# Designing a minibinder against a bacterial VOC family protein

Target, a VOC family protein from Bacteria: MPQDAILVVDGRTLGAVRRLRAAAAPATIKGIQQPSRAEYSVELGAFSVSLAVKDIQASATFYESLGFTKHGGDIAQNRLILKNGETVLGLFQGMFERNSLTFNPGWDQNAGPLETFTDVRDLQRQLRASGADFLAEADEETTGPASFVVVDPDGNPVIVDQHV

Starting minibinder: MTEKEKFIEEAKKRIYDEIENGFDSEKALEQANSFSIEELKIYFKVASEYKGSGGLTEEQQDAKNMLRAFLLKLIADVMLDKRK

Structure prediction before any mutation:
């Protein structure tokens, strides 16, 4: 796997960690409105941060001193995916001027499929109802893979990219 | 053939090559350097819809995922720059 998405997977090793989780049937706590985990749980899936960097070699050296190791990408193509435990960073030189956040509904941090997750179109409908600022929208007449892009109140792009 | 239809046919050729033979971010950036937001969204749609003639290999699916992620980030970046 020479080139990976922002959230990097190695197809040979990542299929070993699969978790089947039933949605919990939570007890209702009296006096406090808590949605059931299955009903109101927003499960965003995998998470990564993409950093726009000026010198990818210097940035790689810095994050390696924090215990990050290469997980994917190609530094010769000015992109590098670093991982430390469950933490995933993408470094991109010369492509974007902004940092961004990415969530992948339906994937765990190793791009393994999750049995239950909040569909990207459901997330989109919730955010639209709250007045979120969309740059791109999923087609709500489809199922399966789809994505949207919103901007948080401070101008940070938030990408929700569902691959399943 | 309209200019938009011609652009879509060119996009298909380039996008299918990137998916089938490996995502190359330098080439993708060079090609997209002067694109409008509409043109970037066309690229993203073409990439998202491509499923291969007999399906995609795991490597081709990874390349498709990476290309789509690249395009989403570029769309966001360009759109936010235009709001300044």
């Amino acid at each position: 796997m020479p080139q990976d998405a922002i959230l990097v997977v190695d197809g040979r090793t990542l299929g070993a960690v699969r978790r089947l989780r039933a949605a919990a049937a939570p007890a209702t706590i009296k006096g406090i409105q808590q949605p059931s985990r299955a009903e109101y749980s927003v499960e965003l899936g995998a998470f990564s941060v993409s950093l726009a960097v000026k010198d990818i070699q210097a940035s790689a050296t810095f994050y390696e001193s924090l215990g990050f190791t290469k997980h994917g990408g190609d530094i010769a193509q000015n992109r590098l995916i670093l991982k430390n435990g469950e933490t995933v960073l993408g470094l991109f030189q010369g492509m974007f001027e902004r940092n961004s956040l990415t969530f992948n509904p339906g994937w765990d941090q190793n791009a393994g499929p999750l049995e239950t997750f909040t569909d990207v179109r459901d997330l989109q409908r919730q955010l639209r109802a709250s007045g979120a600022d969309f740059l791109a929208e999923a087609d709500e007449e489809t199922t399966g893979p789809a994505s949207f892009v919103v901007v948080d109140p401070d101008g940070n792009p938030v990408i929700v990219d569902q691959h399943v | 053939m309209t200019e938009k239809e011609k652009f879509i046919e060119e996009a298909k050729k380039r996008i299918y090559d990137e998916i089938e033979n490996g995502f190359d971010s330098e080439k993708a950036l060079e090609q997209a350097n002067s694109f409008s937001i509409e043109e970037l969204k066309i690229y993203f749609k073409v990439a998202s819809e491509y499923k291969g003639s007999g399906g995609l290999t795991e490597e081709q699916q990874d390349a498709k995922n990476m290309l789509r992620a690249f395009l989403l980030k570029l769309i966001a970046d360009v759109m936010l720059d235009k709001r300044k």

All structures and binding effects here come from computer models, and none is an experimental finding.

## Round 1

Q: The starting design is the first incumbent, the best so far. What does the replacement L80→F in its helix 4 do?

A: The variant is predicted to bind far worse. Leucine nestles among target R98, L135, V151 and P157. Phenylalanine keeps R98 and reaches G155, but loses the other three and the backbone hydrogen bond to R98. The rigid ring probably fits this hydrophobic patch poorly.

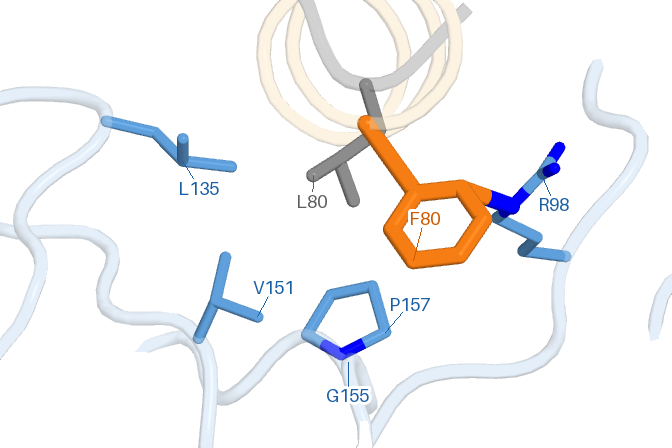
L80→F near target R98, L135, V151 and P157, with the old side chain gray, the new one orange and target residues blue. The close-ups each come from a single predicted structure, whose polar contacts are dashed; the discussion ignores those that don't recur across predictions.

## Round 2

Q: What follows from M66→Y and R68→S, both in helix 4?

A: Predicted affinity decreases. Tyrosine trades methionine's contacts with target D4 and A5 for R79. Serine gives up arginine's salt bridge to target D161 and hydrogen bond to S147, only grazing H163. The lost charge pair is a plausible cause, though neither replacement is tested alone.

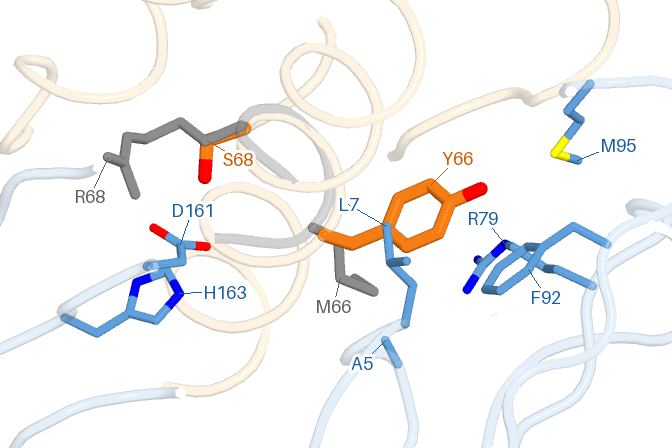
M66→Y and R68→S with target A5, R79, D161 and H163.

## Round 3

Q: How do E59→G, L74→E, M79→I and L80→F fare together?

A: They are expected to hurt badly. The model cannot place this binder reliably, so its contacts cannot be read. L80→F is very damaging alone and may be enough to explain the result.

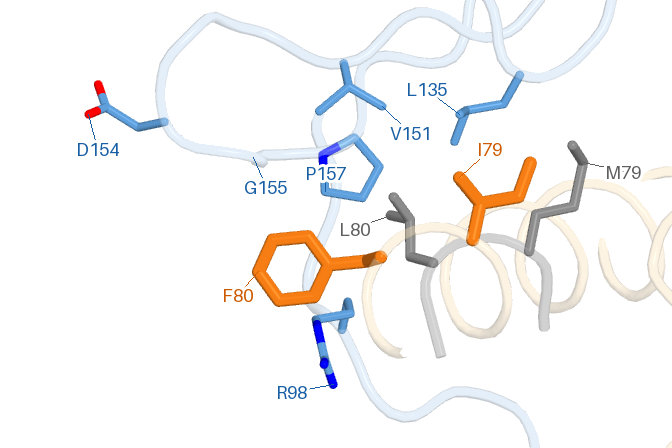
L80→F and M79→I near target R98, L135 and P157.

## Round 4

Q: What about F44→Y in helix 3, with E59→D, A69→K and L74→V in helix 4?

A: The modelled interaction gets much weaker. Y44 and K69 form hydrogen bonds to target S147 and S50, respectively, while D59 has no steady partner. However, V74 loses leucine's contact with target F96, as does binder F70. Looser packing there, or crowding by lysine in alanine's place, may outweigh the new bonds.

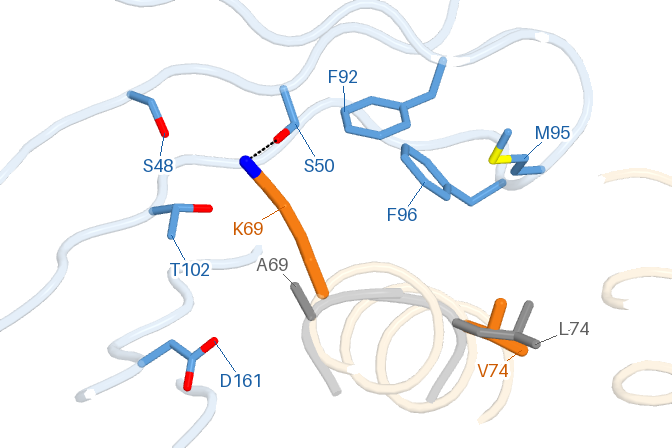
A69→K and L74→V near target S50, F92, M95 and F96.

## Round 5

Q: What happens with K73→E, which reverses a charge in helix 4?

A: It is predicted to destabilize the complex greatly. Lysine lies against target S50, F92, F96 and I159. Glutamate hydrogen-bonds to S50 but no longer reaches F92. These largely nonpolar surroundings probably suit lysine's long hydrocarbon stem better than a shorter acid.

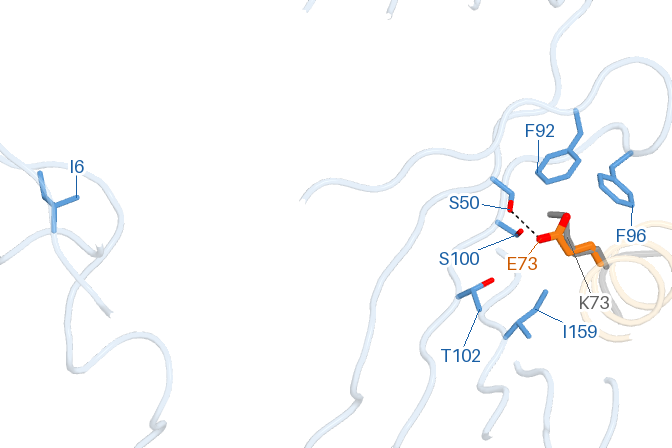
K73→E among target S50, F92, F96 and I159.

## Round 6

Q: And K84→E, at the binder's C-terminus?

A: Predicted affinity is essentially unchanged, so the incumbent stays. A like-charge encounter with target R98 becomes a salt bridge, but charge pairs at a flexible, water-exposed chain end may be worth little.

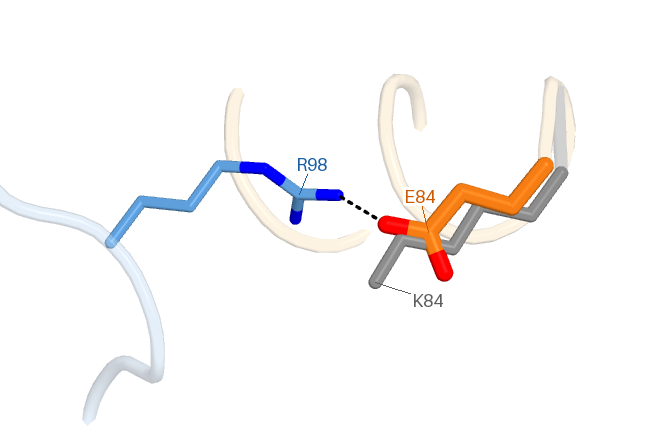
K84→E beside target R98.

## Round 7

Q: How does the design respond to M79→L and D81→Y, late in helix 4?

A: It is predicted to bind much worse. Leucine retains the contact with target L135, but tyrosine drops aspartate's salt bridge to R98 and merely brushes E97. Binder K41 and A76 also lose their contacts with target L135 and P157, respectively. This suggests a wider disturbance that cannot be pinned on either replacement.

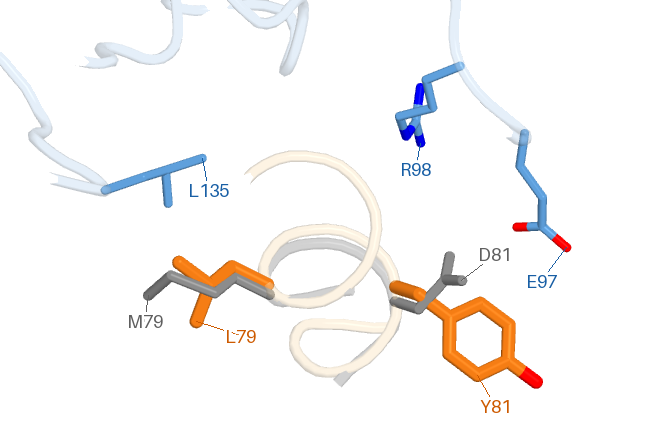
D81→Y and M79→L with target E97, R98 and L135.

## Round 8

Q: What is the effect of L74→K in helix 4?

A: The modelled interaction gets stronger, and this variant becomes the incumbent. Lysine preserves leucine's contact with target F96 and adds a hydrogen bond to the backbone of M95. It seems to offer both a stem long enough to cover the ring, unlike valine, and a donor at its tip, unlike glutamate.

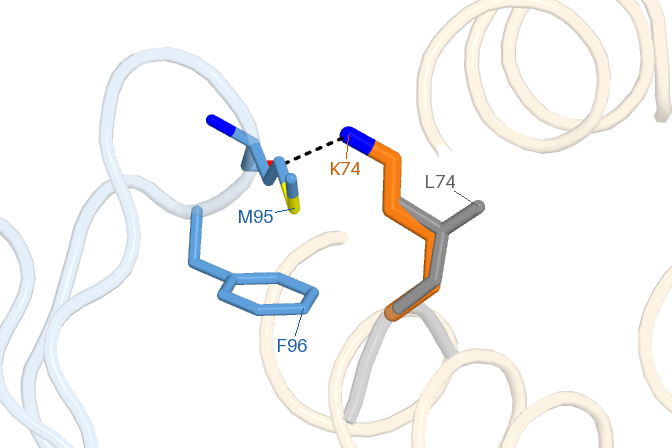
L74→K beside target M95 and F96.

## Round 9

Q: With K74 in place, what comes of F44→H in helix 3 and E58→P, D62→Q and M66→E in helix 4?

A: Predicted affinity increases, and all four enter the incumbent. E66 leaves methionine's contacts with target Q3 and D4 for a salt bridge to R79, a charge pairing unavailable to tyrosine in round 2. Q62 loses a hydrogen bond to the backbone of target M1, H44 still only skims S147, and P58 makes no lasting contact. The salt bridge is a likely contributor, but its share is not isolated.

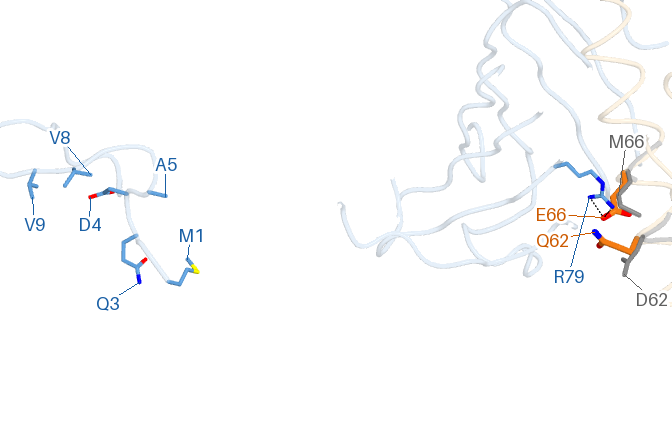
D62→Q and M66→E near target M1, Q3, D4 and R79.

## Round 10

Q: What do S48→T in helix 3 and N65→Y in helix 4 do?

A: The pair is predicted to stabilize the complex, and both are carried forward. Threonine meets target P145, where serine had no steady partner. Tyrosine gives up asparagine's hydrogen bond to target H163 but rests against both H163 and W107. Binder K45 also gains contact with target D139. Both larger side chains plausibly bury more surface, and either could drive the gain.

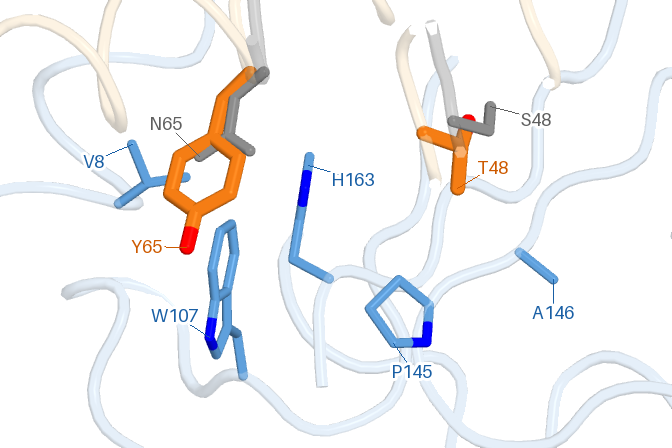
N65→Y and S48→T with target W107, P145 and H163.

## Round 11

Q: How do M79→E and D81→N compare with the incumbent?

A: The variant is expected to bind about equally well and is not kept. E79 still touches target L135. N81 exchanges the salt bridge to target R98 for hydrogen bonds to R98 and E97, removing a like-charge pairing with E97. These effects may cancel, so a negative charge here seems dispensable.

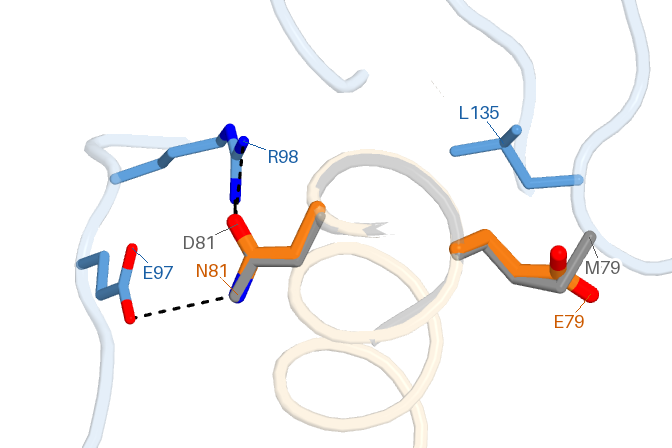
D81→N and M79→E with target E97, R98 and L135.

## Round 12

Q: What if M79→E comes with E26→N in helix 2?

A: The modelled interaction holds steady, as does the incumbent. Asparagine, like glutamate, only skirts the target loop around A76 and Q77, now also brushing N78. E79 again meets target L135.

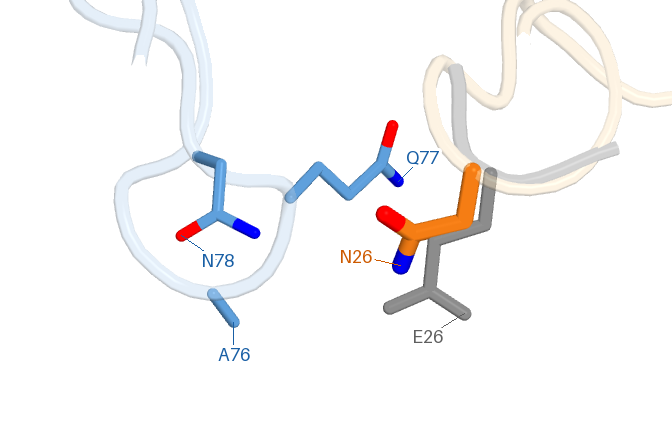
E26→N near target A76, Q77 and N78.

## Round 13

Q: And if M79→E comes with E39→Q in helix 3?

A: No real shift in affinity is predicted, and neither replacement is adopted. Binder position 39 makes no lasting target contact with either side chain, while position 79 stays against target L135.

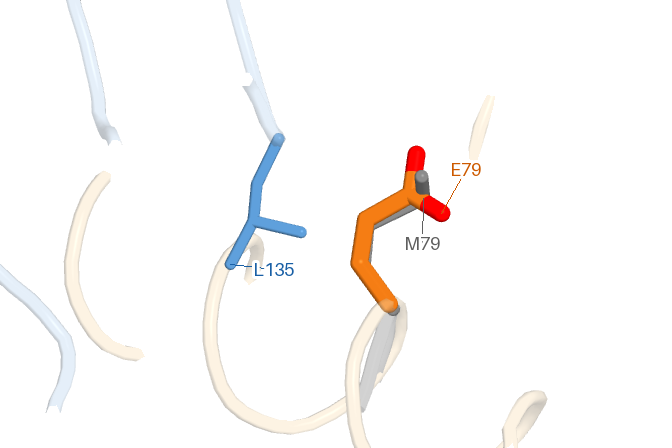
M79→E beside target L135.

## Round 14

Q: What results from R68→K, A76→R, D81→S and R83→Y in helix 4?

A: The set is expected to hurt, so the incumbent stands. R76 reaches beyond alanine's partner, target P157, to touch L135 and V149 and hydrogen-bond to S100 and the R98 backbone. But K68, S81 and Y83 lose the salt bridges to target D161, R98 and D133, respectively. Those losses may outweigh the added contacts, or arginine may crowd the site.

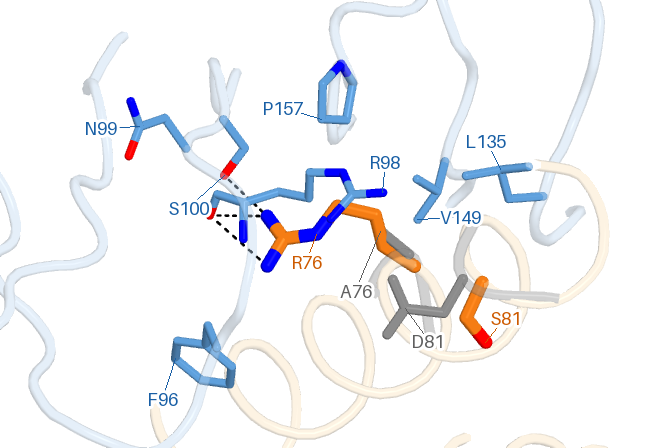
A76→R and D81→S near target R98, S100, L135 and P157.

## Round 15

Q: What does M79→E do alone?

A: Predicted affinity stays about level, and methionine remains. Glutamate touches target L135 just as methionine does, perhaps through its hydrocarbon stem, with its charge left in water.

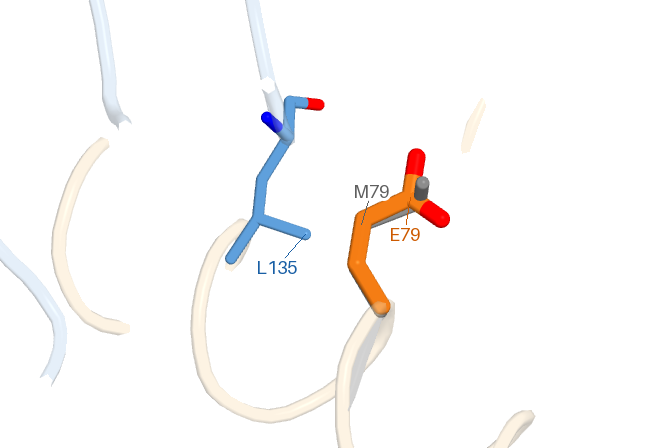
M79→E next to target L135.

## The resulting design

The best design overall comes from round 10 and is predicted to bind far better than the start. It carries F44→H, S48→T, E58→P, D62→Q, N65→Y, M66→E and L74→K.

Final minibinder: MTEKEKFIEEAKKRIYDEIENGFDSEKALEQANSFSIEELKIYHKVATEYKGSGGLTPEQQQAKYELRAFLLKKIADVMLDKRK

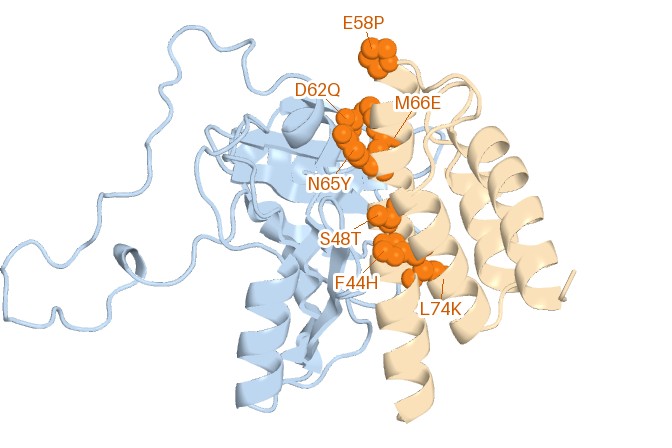
The final complex, with the target pale blue, the binder pale orange and side chains that differ from the start as orange spheres.

## What this target wants

Binder helix 4 carries most of the modelled interface, supported by residues 23–25 at target Q77 and R79 and by helix 3 near target L135, D139 and P145. The predictions favor leucine at binder position 80 for the patch around target L135, V151 and P157, and lysines at 73 and 74, with their stems against target F96. Binder F70, L72 and D77 remain untested but appear central, at target F96, I159 and R98, respectively.

With less certainty, since the evidence comes from combined replacements, the predictions favor binder E66 opposite target R79, R68 opposite D161, an aromatic Y65 against W107 and H163, and T48 against P145. Binder positions 26, 39, 79 and 84 tolerate the replacements described in the neutral rounds, as does 81 with asparagine.

The predictions argue against phenylalanine at binder position 80 and glutamate at 73. They also suggest caution about shortening R68, shedding several salt bridges at once, or putting long side chains in place of A69 and A76, even when these add hydrogen bonds.